The starting design was a helical minibinder of 65 residues, modelled against a PilZ domain-containing protein from Halobacillus. All structures and binding effects here are model predictions, and experiments might show something different.

Target sequence: MRYKRKDYFRYEFKKPIEAFFRIHRIGRKEVHTSKGEAHIIDISPQGMKLSTNLDLPHQDGHEVKLSISFYLNSQHFLLPGTIVWKKKVAKFNYGIYMDLDETESKGLVEALKVYANNHDHRNEV

Starting binder sequence: QLSVKEQRRRLKEKAKRLLEEYPNDKKIKRLYVFVDSFPSDSAELLAQANRLFRQWQRDKAAAQQ

Here is the predicted structure of the unmutated complex.
């Protein structure tokens, strides 16, 4: 495995991917939220950056755990995550930590390679 | 004299090496994802990442004493 050639694959979408999320836990409290709308700005097997108008709670000592649902190449993904940073710009941007197993990670990477081949060639001329 | 972008790059590399050395350390794993994912020109988020790293170092030093 060659770590120095790259920082564990990170893909930035030219057009952010529509996603939906549900919050499952805030600190020690389990919650059952309705789905929220967001867009994925970039993604890797270790995490993603989300953009949304929704002001999610993010405080020291209170983990926010969520699931993120999206499609790549008509394939559905439902990935678990934890908010690690929040930044208000025009909308709110969130850094999301993901601890994917090997099967999840390989499936995501393969789908991103297919997506990039179909979209980056058309847009980069 | 280092730019924010270069300081972020160096912190990310340091976090990556530490994560390889301590693969079960959740604080280092989250620091790596934090640094890897925030906008490279954000001095505010770089400052937060540096504070998290310095706290981790202090915690490690205290545990050795």
């Amino acid at each position: 495995m060659r770590y120095k050639r790259k920082d564990y694959f990170r893909y930035e979408f030219k057009k952010p991917i529509e996603a939906f999320f549900r919050i499952h836990r805030i600190g020690r409290k389990e919650v059952h939220t309705s789905k929220g709308e967001a867009h994925i700005i970039d993604i890797s097997p270790q995490g993603m950056k989300l953009s949304t108008n929704l002001d999610l709670p993010h405080q020291d000592g209170h983990e926010v755990k969520l699931s993120i649902s999206f499609y790549l190449n008509s394939q559905h993904f439902l990935l678990p995550g934890t908010i690690v940073w929040k930044k208000k710009v025009a909308k709110f941007n969130y850094g999301i930590y993901m601890d994917l197993d090997e099967t999840e990670s390989k499936g995501l990477v393969e789908a991103l390679k297919v997506y990039a081949n179909n979209h980056d060639h058309r847009n980069e001329v | 004299q280092l730019s924010v972008k270069e300081q972020r790059r160096r912190l990310k590399e340091k976090a990556k090496r530490l994560l390889e050395e301590y693969p079960n350390d959740k604080k280092i794993k989250r620091l790596y994802v934090f640094v890897d994912s925030f906008p490279s020109d954000s001095a505010e988020l770089l400052a937060q990442a540096n504070r998290l790293f310095r706290q981790w170092q202090r915690d490690k030093a205290a545990a050795q004493q």

The binder sat on the target mainly through helix 2, the following loop and helix 3. Its Phe34, Phe38, Pro39 and Leu45 gathered around target Trp85, to which its Ser37 made a hydrogen bond. Binder Lys29 and Val33 lay against target Tyr97, and Lys16 in helix 1 met target Tyr3. Salt bridges joined binder Lys29, Arg30, Asp36 and Glu44 to target Asp99, Glu63, Arg10 and Lys87, respectively. This design served as the first lead.

## Mutant 1

The mutation was phenylalanine 38 to arginine, in the binder loop, where the ring had rested on target Trp85. The variant showed far poorer predicted binding than the starting design. It could not be placed reliably on the target, perhaps because a charged group is a poor partner for this largely nonpolar patch.

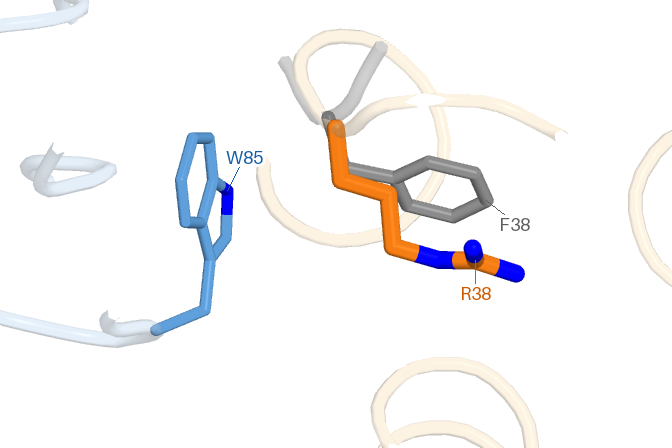
Phenylalanine 38 to arginine beside target Trp85, with the old side chain gray, the new one orange and the target's residues blue. Each close-up shows one of several predicted models, with close polar atoms joined by dashes; the description keeps to bonds found in a majority of the models.

## Mutant 2

Aspartate 36 to glutamine altered a helix 2 residue that held target Arg10 through a salt bridge and a backbone hydrogen bond. Taken on its own, the mutation appeared binding-neutral in the prediction. Glutamine only grazed Arg10, and binder Lys29 lost its bridge to target Asp99. New contacts may have compensated: binder Arg30 reached target Val84, and binder Arg51 paired with target Asp60.

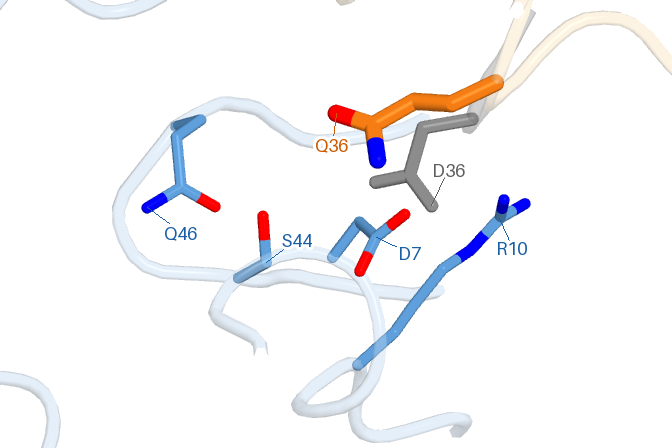
Aspartate 36 to glutamine, with target Asp7, Arg10, Ser44 and Gln46.

## Mutant 3

Phenylalanine 38 to tryptophan enlarged the loop ring that lay on target Trp85. This binder was predicted to be a weaker hit than the current lead. No dependable binding arrangement emerged, so the cause was uncertain, though the double ring may have been too bulky.

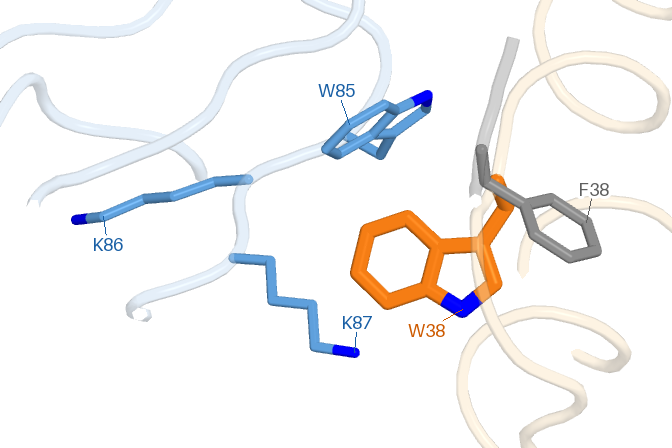
Phenylalanine 38 to tryptophan, with target Trp85, Lys86 and Lys87.

## Mutant 4

Serine 42 to threonine added a methyl group to a loop residue that just brushed target Lys87. According to the prediction, the binder became no better or worse at holding the target. Threonine settled against Lys87 and binder Val33 met target Gln46, but binder Leu45 left Lys87 and binder Lys29 lost target Asp99. The gains and losses may have cancelled.

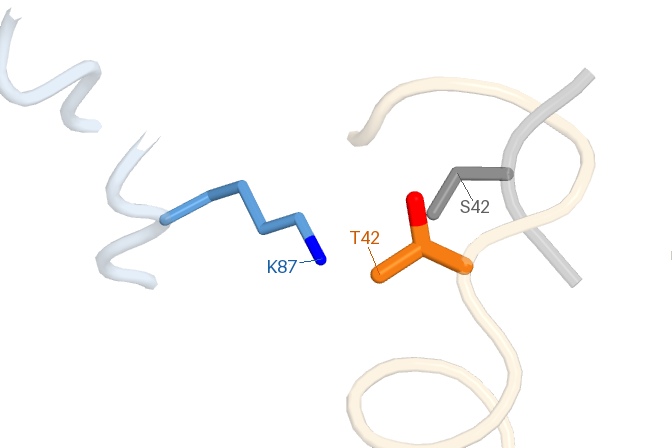
Serine 42 to threonine, beside target Lys87.

## Mutant 5

Arginine 30 to glycine removed a helix 2 side chain that bridged to target Glu63 while lying near the positive target Lys65. The variant's predicted affinity sank far below that of the current lead. Its position on the target was uncertain. Losing the charge pair probably hurt, and glycine also tends to destabilize helices.

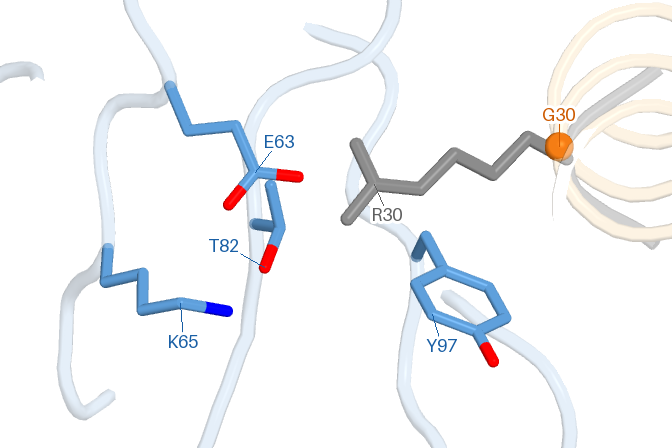
Arginine 30 to glycine, overlaid on the earlier design's pose, with target Glu63, Lys65, Thr82 and Tyr97.

## Mutant 6

Lysine 12 to glutamate reversed a charge in helix 1, at a site with no consistent target contact. The variant showed essentially unchanged predicted binding. Glutamate did not engage the target either, which likely explains the tolerance. Binder Leu19, Arg30 and Val33 picked up target Tyr8, Val84 and Gln46, respectively, without evident benefit.

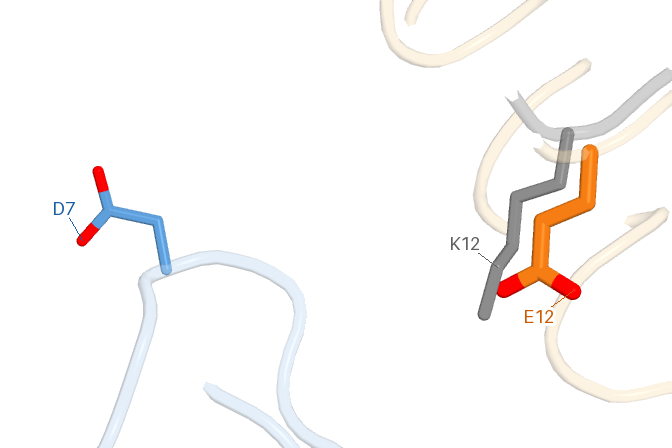
Lysine 12 to glutamate, with target Asp7.

## Mutant 7

Arginine 30 to lysine changed the shape of the positive side chain that paired with target Glu63 near target Lys65. By itself, the mutation appeared to favor binding strongly in the model, and this mutant became the current lead. Lysine kept both charged neighbors and also lay against target Val84 and Tyr97. Elsewhere, binder Val33 gained target Gln46, while binder Lys29 lost its bridge to target Asp99. The slimmer lysine plausibly fitted its carbon chain onto the nonpolar surface while still delivering a charge to Glu63.

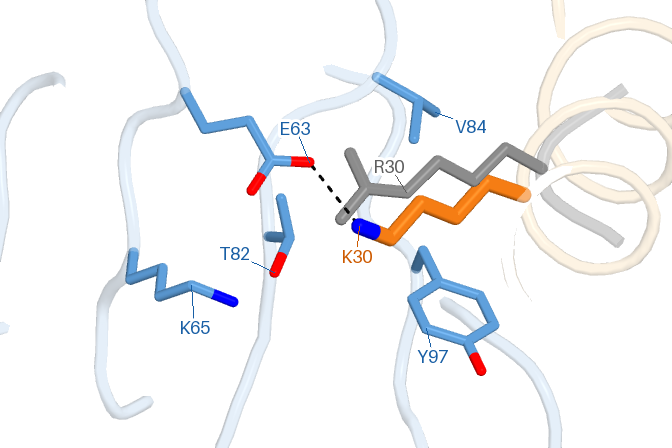
Arginine 30 to lysine, with target Glu63, Lys65, Thr82, Val84 and Tyr97.

## Mutant 8

Serine 42 to aspartate put a negative charge on a loop residue that, in the current lead, leaned on target Lys87. The resulting binder was a comparable hit in the prediction. Aspartate kept the contact, and both it and binder Glu44 formed salt bridges with Lys87, while binder Pro39 came off target Trp85. Salt bridges open to water often add little, which may have applied here.

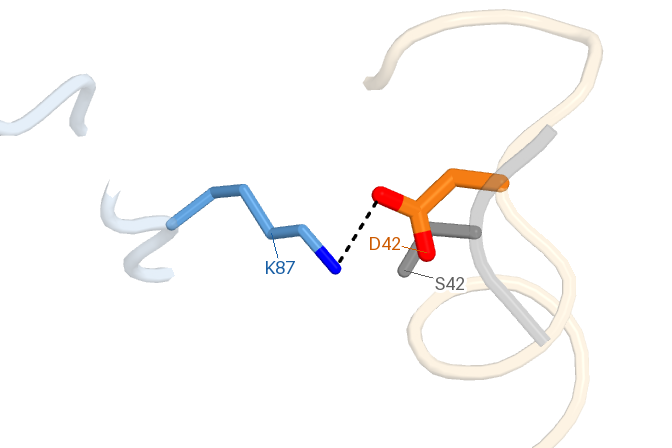
Serine 42 to aspartate, beside target Lys87.

## Mutant 9

Lysine 30 to tryptophan replaced the residue that bridged to target Glu63 and covered target Val84 and Tyr97. According to the prediction, this made the binder much worse at holding the target. Tryptophan touched target Thr82, Val84 and Tyr97, and binder Lys29 regained target Asp99, but the Glu63 bridge was gone. Extra nonpolar contact apparently could not replace that charge pair.

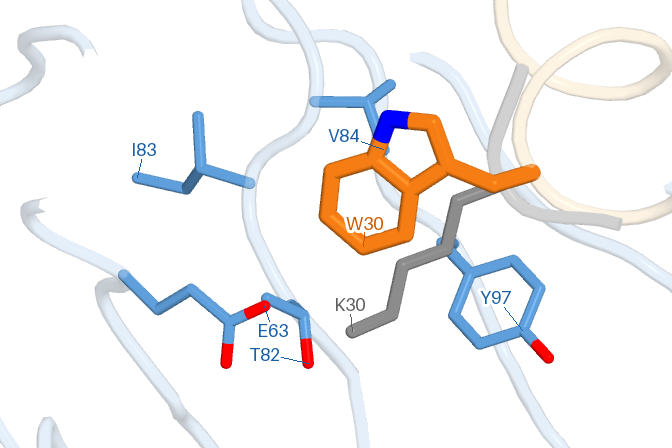
Lysine 30 to tryptophan, with target Glu63, Thr82, Ile83, Val84 and Tyr97.

## Mutant 10

Leucine 45 to alanine shortened a helix 3 side chain that pressed against target Trp85 and Lys87. The variant's computed affinity fell far below the current lead's. Alanine made no lasting target contact, and new contacts elsewhere, including binder Glu20 on target Tyr8, did not make up the loss. Leucine's reach was probably needed to cover this side of Trp85.

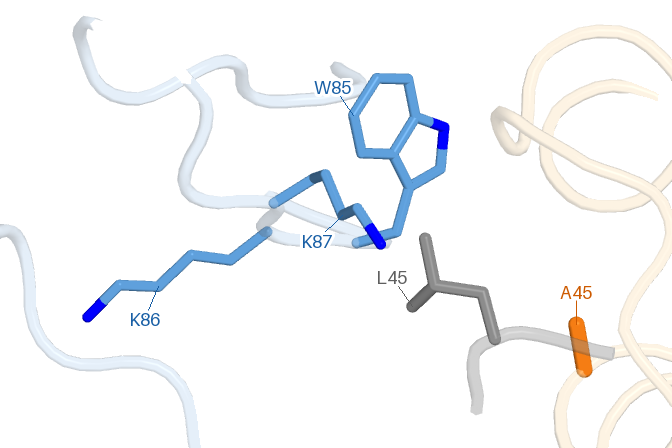
Leucine 45 to alanine, with target Trp85, Lys86 and Lys87.

## Mutant 11

Lysine 29 to valine changed a helix 2 residue that lay along target Tyr3 and Tyr97. The variant showed much poorer modelled binding than the current lead. Valine kept Tyr97 and met target Gln46 in place of Tyr3, and binder Tyr32 lost target Tyr8. A short, branched side chain may have loosened the hold on the target's N-terminal stretch, and valine is also less suited to a helix.

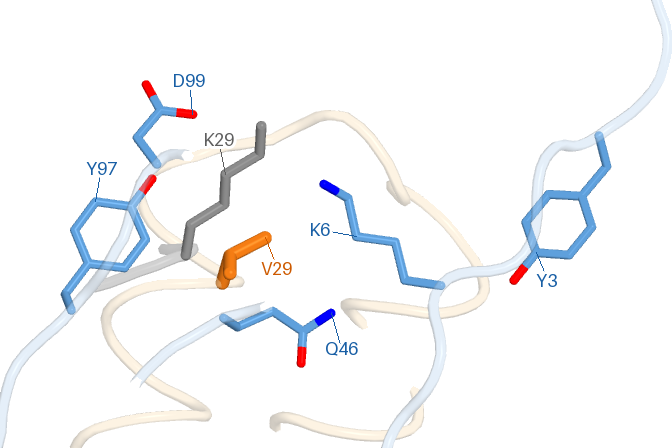
Lysine 29 to valine, with target Tyr3, Lys6, Gln46, Tyr97 and Asp99.

## Mutant 12

Phenylalanine 38 to methionine exchanged the loop ring on target Trp85 for an unbranched nonpolar chain. Taken alone, the mutation was predicted to favor binding, and it joined Lys30 in the current lead. Methionine rested on the same tryptophan, so the contacts did not explain the gain. Its flexibility may have allowed a closer fit than a rigid ring.

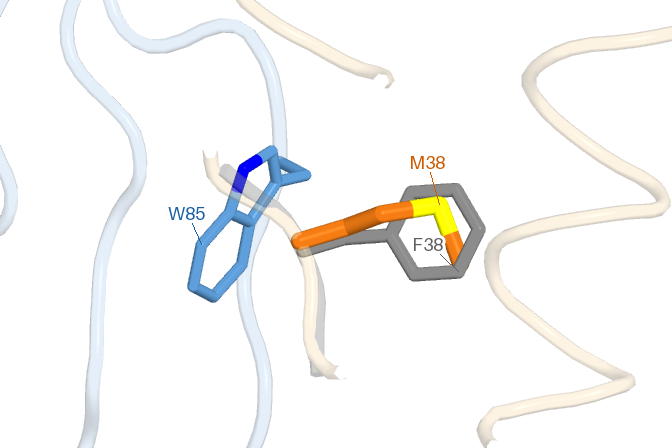
Phenylalanine 38 to methionine, beside target Trp85.

## Mutant 13

Leucine 45 to serine put a small polar residue where leucine had met target Trp85 and Lys87. This binder was modelled as a far weaker hit than the current lead. Serine had no stable hold on the target, and binder Met38 also lost Trp85, although binder Lys29 regained target Asp99. Leucine thus seemed to support the neighboring loop contact as well as making its own.

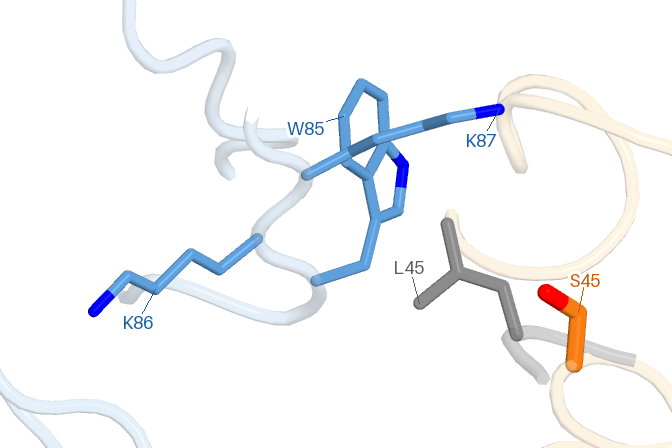
Leucine 45 to serine, with target Trp85, Lys86 and Lys87.

## Mutant 14

Phenylalanine 34 to histidine swapped the helix 2 ring that sat on target Val84 and Trp85. The prediction left the binder about equally able to hold the target, and the lead kept phenylalanine. Histidine preserved both contacts and added a hydrogen bond to the backbone of Val84. That bond may only have repaid the cost of taking a polar ring out of water.

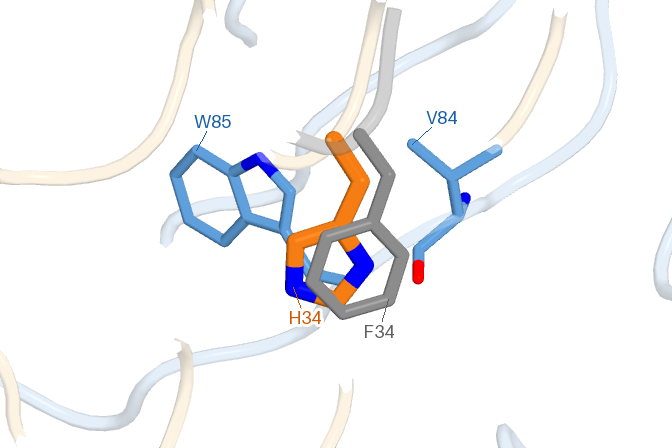
Phenylalanine 34 to histidine, with target Val84 and Trp85.

## Mutant 15

Glutamine 48 to phenylalanine placed a ring in helix 3, where glutamine had only skimmed target Asp60. The variant's expected affinity dropped far below the current lead's. Phenylalanine lay on target Val84 and Tyr97, and the binder adopted a different pose. The ring may have competed for the surface used by binder Lys30.

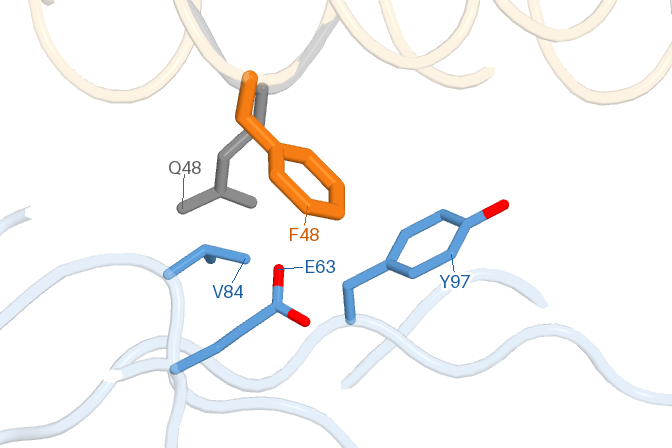
Glutamine 48 to phenylalanine, with the old binder overlaid on the new pose beside target Glu63, Val84 and Tyr97.

## Mutant 16

Alanine 47 to asparagine changed a helix 3 residue that had no regular partner on the target. The variant showed about the same predicted binding as the current lead. Asparagine found no partner either, suggesting that this position lay outside the interface.

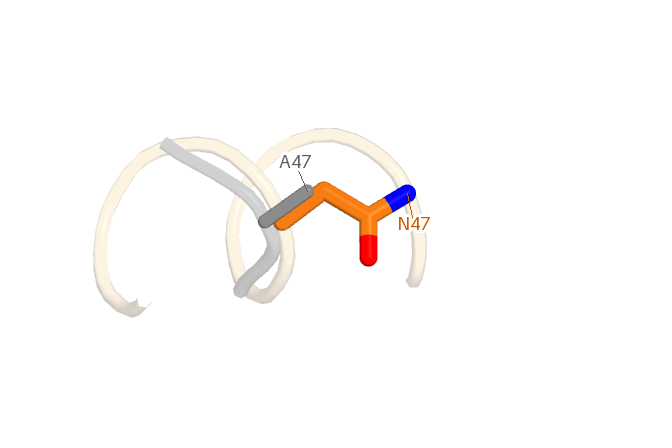
Alanine 47 to asparagine, with no target residue near enough to draw.

## Mutant 17

Lysine 26 to glycine removed a helix 2 side chain that formed a salt bridge with target Asp99. On its own, the mutation appeared neutral for modelled binding and was not kept. Glycine made no persistent contact, so the bridge had probably contributed little.

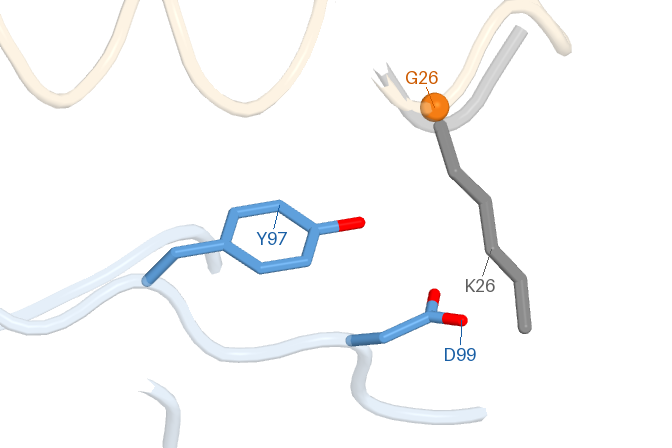
Lysine 26 to glycine, with target Tyr97 and Asp99.

## The design and its target

The best design overall carried arginine 30 to lysine and phenylalanine 38 to methionine. It was predicted to bind far better than the start, and its interface was modelled with confidence.

Final binder sequence: QLSVKEQRRRLKEKAKRLLEEYPNDKKIKKLYVFVDSMPSDSAELLAQANRLFRQWQRDKAAAQQ

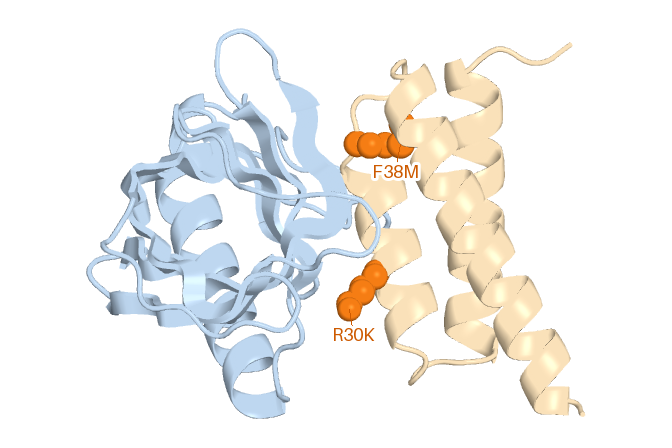
The whole final complex, with the target pale blue, the binder pale orange and the side chains that differ from the start as orange spheres.

The predictions favored a binder that covered the target's strand residues Val84, Trp85 and Tyr97 with well-fitted side chains. Around target Trp85, they preferred a flexible nonpolar methionine at binder position 38 and a full-sized leucine at 45, and accepted either phenylalanine or histidine at 34. Binder Ser37 and Pro39 completed this cluster but were not varied. Near target Tyr97, they favored lysine at both binder positions 29 and 30, with Lys30 combining nonpolar contact and a salt bridge to target Glu63.

Other charge pairs seemed less important: losing those to target Arg10 or Asp99, or adding them to target Lys87, left predicted binding about level, as did the mutations at noncontacting binder positions 12 and 47. In the binder, the predictions argued against arginine or tryptophan at 38, small residues at 45, glycine or tryptophan at 30, valine at 29, and a phenylalanine at 48 that reached onto already occupied target surface.